Client: The target is a methylated-DNA-[protein]-cysteine S-methyltransferase DNA binding domain-containing protein from Actinomycetota: MDDAYLEAVLDLVATIPPGRAMTYGTVAEVVAERFVAAGEPARGGPRQVGHVMARAGGDVPWWRVVNASGAPPARHLQRALAELRAEATPLVADGTRVALRRAIWFPDEPG

The starting nanobody, numbered sequentially along its chain, is: DVQLVESGGGLVQPGGSLRLSCAASGRTSSIYAMGWFRQAPGKEREFIGAIYYYSGSTYYAVSEKGRFTISRDNSKNTLYLQMNSLRPEDTAVYYCAAFAPLGLSFTESTVAYWGQGTLVTVSS

A model of the two together, with the target as the first chain:
Amino acid sequence: MDDAYLEAVLDLVATIPPGRAMTYGTVAEVVAERFVAAGEPARGGPRQVGHVMARAGGDVPWWRVVNASGAPPARHLQRALAELRAEATPLVADGTRVALRRAIWFPDEPG
Amino acid sequence: DVQLVESGGGLVQPGGSLRLSCAASGRTSSIYAMGWFRQAPGKEREFIGAIYYYSGSTYYAVSEKGRFTISRDNSKNTLYLQMNSLRPEDTAVYYCAAFAPLGLSFTESTVAYWGQGTLVTVSS
Repeated sequence: MDDAYLEAVLDLVATIPPGRAMTYGTVAEVVAERFVAAGEPARGGPRQVGHVMARAGGDVPWWRVVNASGAPPARHLQRALAELRAEATPLVADGTRVALRRAIWFPDEPG
Repeated sequence: DVQLVESGGGLVQPGGSLRLSCAASGRTSSIYAMGWFRQAPGKEREFIGAIYYYSGSTYYAVSEKGRFTISRDNSKNTLYLQMNSLRPEDTAVYYCAAFAPLGLSFTESTVAYWGQGTLVTVSS
């Protein structure tokens, strides 16, 4: 795994505010844009973001990164939902997923 | 903001060793990497190496010959530079740097925060 890519993903995830979320896809898009802005080729994707989170996500708010339907990681679903509820993150009616229309966050967005 | 304070500089004889420290405080969660530069009298500031904040992997300048080692403490907020087999040409002001820009080469233009510098003099 590329150390620069791993660090870029974790640095971004560390900045997601409580009560907000990103998807693996939107994390991948922002990271790719940052590489391009730095004069590097665009690289990575949602699967690579998932690999980074699984290997090294323990020091960042990993529960704030969900799939395209708003579902937290299945291996840690109950822990993720507990963290999301503690942060008052909007969830869908059955409480199983993040309500992305209300919770989705992008860097440079007003708080 | 991040504040960086170096310490450990001083006078050392050729062949000696010295360990520099850099204490980071403030919003350290915004740091991508921390590293060291140096500037010898009459020369441009040159990159020595860096450590990625989350991964802890180290990266050294291509010109680095293995006499210097970068490490950090368990908090990730104190950066060290261990310098061995010191030579008179290592005489320089050594600067701690924090890199905020993402996915980049380690140059002066990509440093977000600088320390004040600490002088290392290698002389008999």

Consultant: All structures and binding outcomes here are computed predictions, not measurements.

Client: What happens to binding when the binder carries Y54->F?

Consultant: Predicted binding deteriorates. This CDR2 substitution keeps the aromatic ring and removes its hydroxyl. Neither version has a reliable pose on the target, so contacts cannot explain the drop.

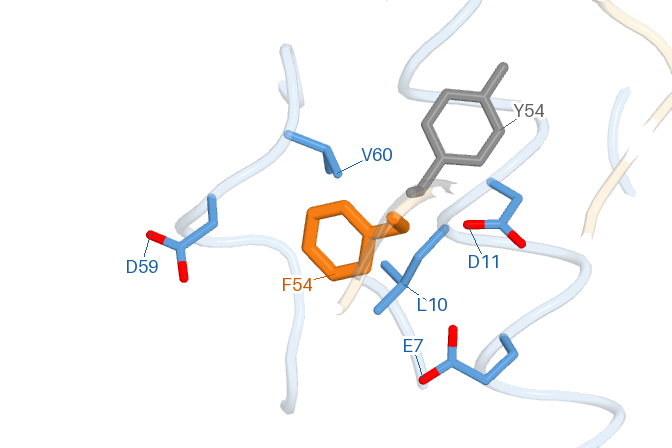
Y54->F, with the old binder overlaid on the new pose, shows the old side chain in gray, the new in orange, and target E7, L10, D11, D59 and V60 in blue. Only one of the repeated predictions is pictured each time, with dashes for its possible hydrogen bonds; some don't hold up in repeat predictions, and the text doesn't count them.

Client: Is it true that Y53->F would leave binding unaffected?

Consultant: No, binding is expected to drop. The neighboring CDR2 tyrosine loses its hydroxyl, again with no trustworthy pose to interpret.

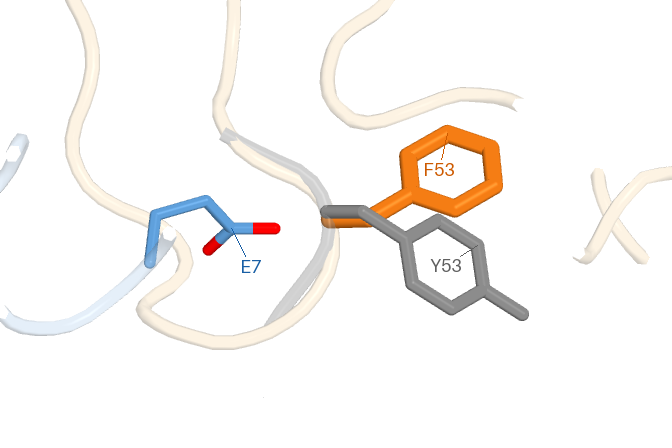
Y53->F is shown beside target E7.

Client: Is S57->K better, worse or the same?

Consultant: Worse, by prediction. A small polar CDR2 residue becomes long and positively charged, and the binder's placement remains uncertain.

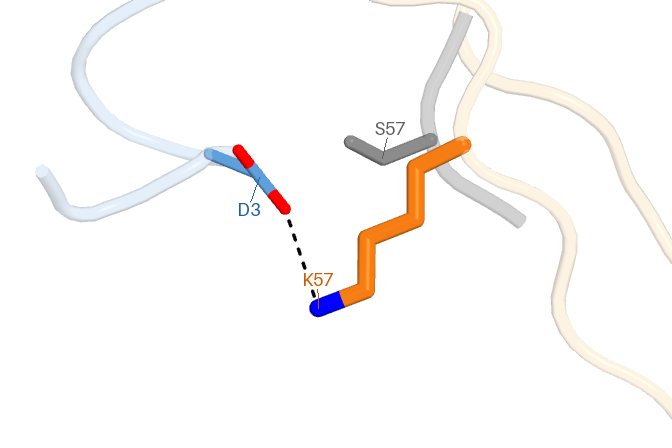
S57->K is shown beside target D3.

Client: Is Y52->K deleterious?

Consultant: Yes, it is modelled as deleterious. It trades a CDR2 ring for a flexible, charged chain, with no dependable contacts to compare.

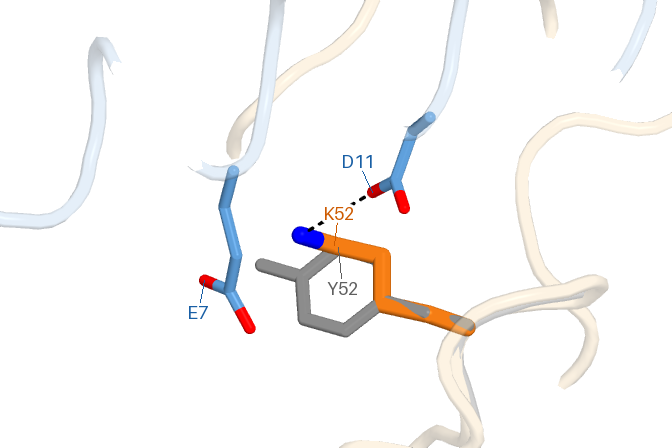
Y52->K is shown with target E7 and D11, the old binder overlaid on the new pose.

Client: What is the expected outcome of Y52->R?

Consultant: Predicted binding is impaired. Arginine, like lysine, brings positive charge without settling the pose. The starting sequence remains the working design.

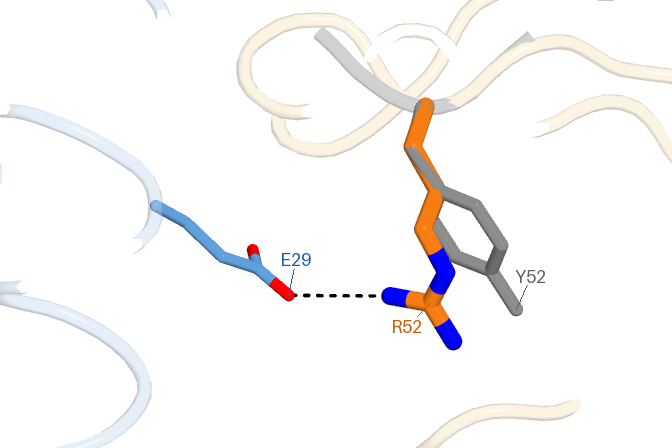
Y52->R is shown with target E29, the old binder overlaid on the new pose.

Client: What happens with Y32->S?

Consultant: Predicted binding improves, and this becomes the working design. The binder now takes a definite pose, with S32 in CDR1 just brushing E7 and D11 on a target helix. Since serine contributes so little contact, a plausible inference is that the bulky tyrosine obstructs this approach.

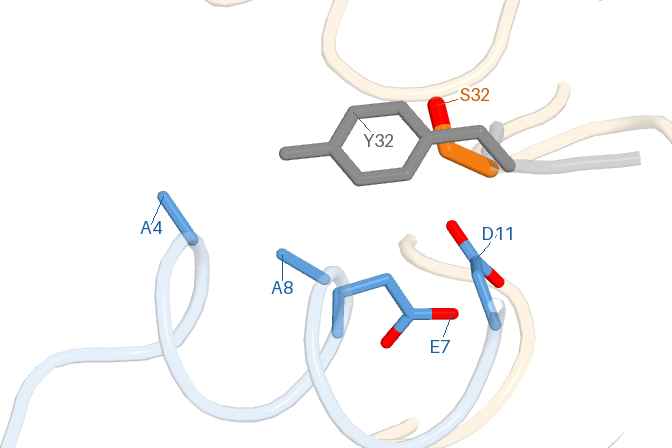
Y32->S is shown with target A4, E7, A8 and D11.

Client: On this new background, would Y52->K leave binding unaffected?

Consultant: No, computed binding drops sharply. Binder Y52 rests against target D3 and E7, and with lysine the pose is no longer reliable. Although both partners are acidic, positive charge apparently cannot replace the ring's broad packing surface.

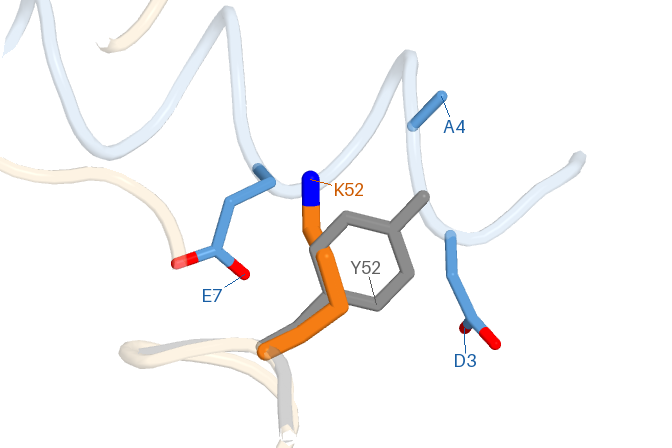
Y52->K is overlaid on the earlier pose, with target D3, A4 and E7.

Client: How does S55->A compare with the working design?

Consultant: It is predicted to be better, and is carried forward. This CDR2 position keeps its backbone hydrogen bond to target E7, and alanine adds packing against target D3. Binder Y52 also gains contact with target A4. A small nonpolar side chain seems to sit more snugly against the helix than serine does.

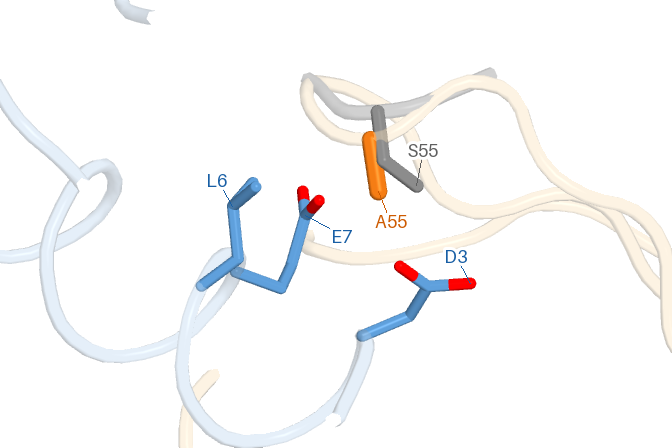
S55->A is shown with target D3, L6 and E7.

Client: Is Y52->S deleterious?

Consultant: Yes, severely so in the prediction. The tyrosine lies against target D3, A4 and E7, whereas the serine variant has no dependable placement. Keeping a hydroxyl is not enough, which again suggests that the ring matters.

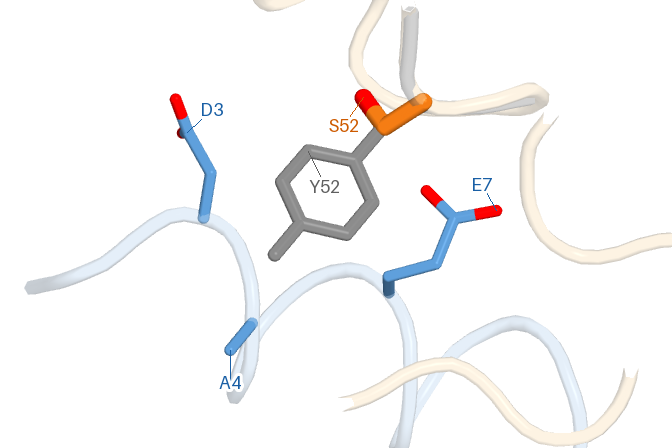
Y52->S is overlaid on the earlier pose, with target D3, A4 and E7.

Client: What should I expect from L104->M?

Consultant: Predicted binding is comparable, so the working design keeps leucine. In CDR3, L104 contacts target F35, A38 and E40, while methionine retains F35 and E40. Another hydrophobic chain of similar size appears adequate, even without the A38 contact.

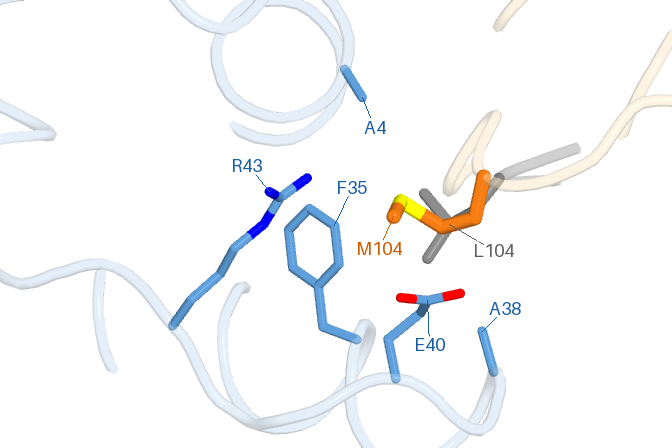
L104->M is shown with target A4, F35, A38, E40 and R43.

Client: What happens when the binder carries Y53->K/F99->Y?

Consultant: Modelled binding improves, and both substitutions are kept. Position 53 retains its backbone hydrogen bond to target E7, while position 99 in CDR3 has no persistent target contact before or after.

The changes appear elsewhere. Binder S32 now hydrogen bonds to target E7 and D11, and binder P101 settles against D11. Binder Y54 loses its packing with target D59, binder K76 its salt bridge to D59, and binder L104 its contact with target E40. The binder may be shifting toward the acidic helix, which lysine could suit, but this step cannot assign credit to either substitution.

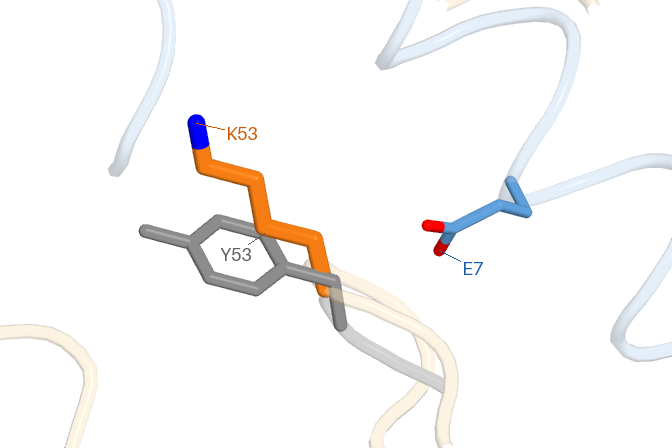
Y53->K is shown beside target E7.

Client: Is it true that A55->G would make no difference?

Consultant: No, predicted binding falls steeply. Alanine's packing with target D3 and backbone hydrogen bond to E7 are lost, and glycine only grazes target L6 and E7. Removing the methyl probably both costs contact and loosens the loop, since serine and alanine each support that backbone bond.

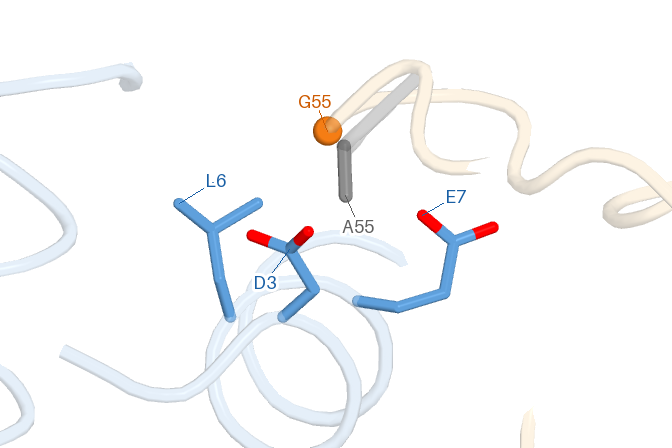
A55->G is shown with target D3, L6 and E7.

Client: Is Y52->G better, worse or the same?

Consultant: Far worse, as computed. No side chain remains to cover target D3 and E7, and the pose becomes uncertain. Like the lysine and serine results, this suggests that the tyrosine anchors CDR2.

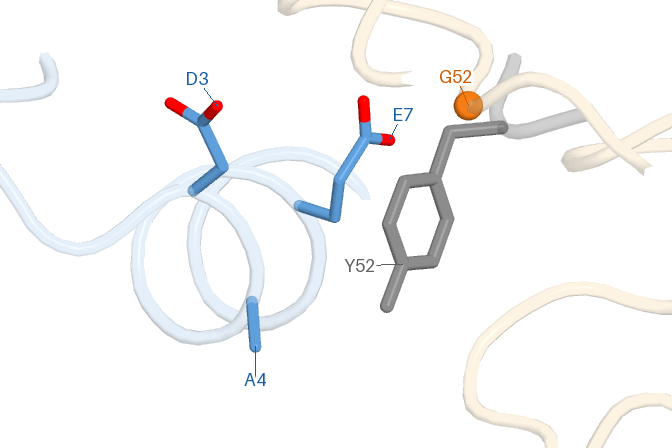
Y52->G is shown with target D3, A4 and E7.

Client: Is G103->T deleterious?

Consultant: No, it is predicted to be advantageous, and it joins the working design. Neither residue at this CDR3 position makes lasting contact with the target, so contacts do not explain the gain. Threonine might stiffen the loop between binder L102 and L104, but that is conjecture.

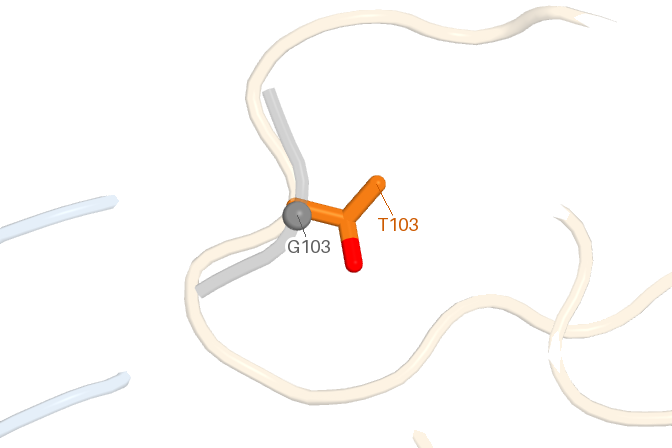
G103->T is shown with no target residue near enough to draw.

Client: What is the expected outcome of K53->H?

Consultant: Predicted binding is impaired, so lysine stays. The backbone hydrogen bond to target E7 survives, but binder L102 loses its backbone hydrogen bond to target D11 and its packing with D11 and L12. Binder Y54, L102 and L104 gain contacts with target D59, F35 and E40, respectively, which apparently do not compensate. The side chain at 53 may influence how the whole binder sits.

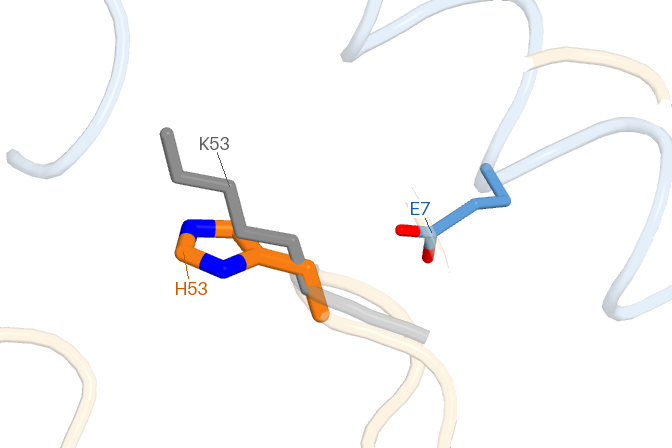
K53->H is shown beside target E7.

Client: What happens with Y54->Q?

Consultant: Computed binding deteriorates greatly, and tyrosine is retained. Glutamine keeps the backbone hydrogen bond to target E7 and packing with E7 and L10, but loses target D11 and V60. Binder S32 and K53 also lose their hydrogen bonds to E7, and binder L102 its packing with D11. The tyrosine seems to span this patch and steady the contacts around it.

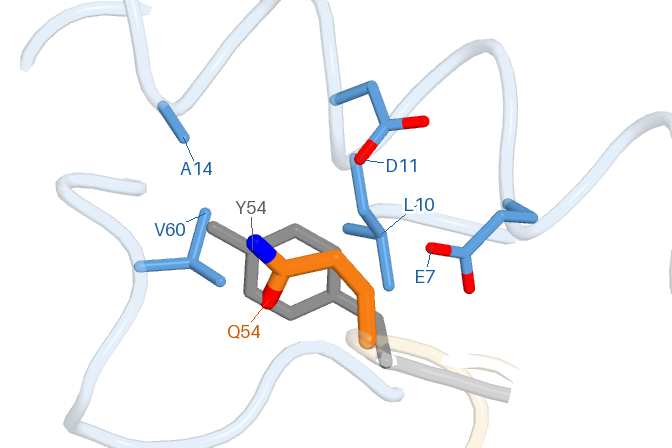
Y54->Q is shown with target E7, L10, D11, A14 and V60.

Client: Which design ranks highest overall?

Consultant: The one carrying Y32->S/Y53->K/S55->A/F99->Y/G103->T, which has a confidently modelled interface and far better predicted binding than the start. Its sequence is: DVQLVESGGGLVQPGGSLRLSCAASGRTSSISAMGWFRQAPGKEREFIGAIYKYAGSTYYAVSEKGRFTISRDNSKNTLYLQMNSLRPEDTAVYYCAAYAPLTLSFTESTVAYWGQGTLVTVSS

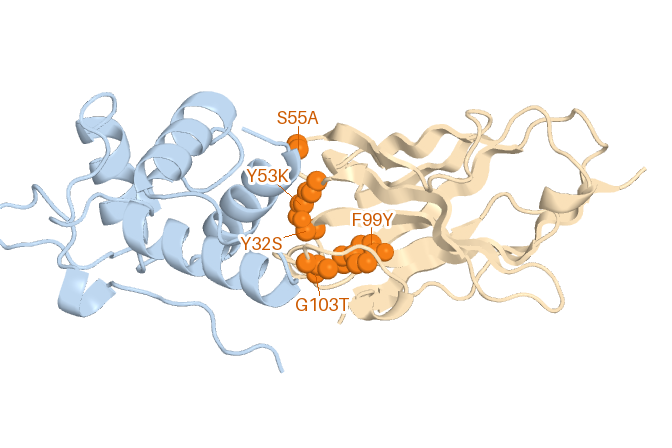
The whole complex shows the target in pale blue, the binder in pale orange, and side chains that differ from the start as orange spheres.

Client: What does this target want from a binder?

Consultant: The predictions favor close packing and hydrogen bonding along the acidic helix bearing target D3, E7 and D11. In CDR2, positions 53 to 55 make backbone hydrogen bonds to E7, and S57 hydrogen bonds to D3. Tyrosines are favored at binder 52, against target D3, A4 and E7, and at 54, against target E7, L10, D11 and V60. Alanine suits binder 55, and a small polar serine at 32 reaches E7 and D11.

CDR3 supplies hydrophobic contact. Binder P101 meets target D11, binder L102 lies against target A8, D11, L12 and R34, and binder L104 covers target R34, F35 and A38, with methionine about as good at 104. Threonine is favored over glycine at 103, and K53 with Y99 is favored as a pair.

The predictions argue against tyrosine at binder 32, glycine at 55, histidine at 53, and the replacements tried for Y52 and Y54. They also caution against adding positive charge simply because the helix is acidic, since lysine at 52 or 57 and arginine at 52 all rank lower.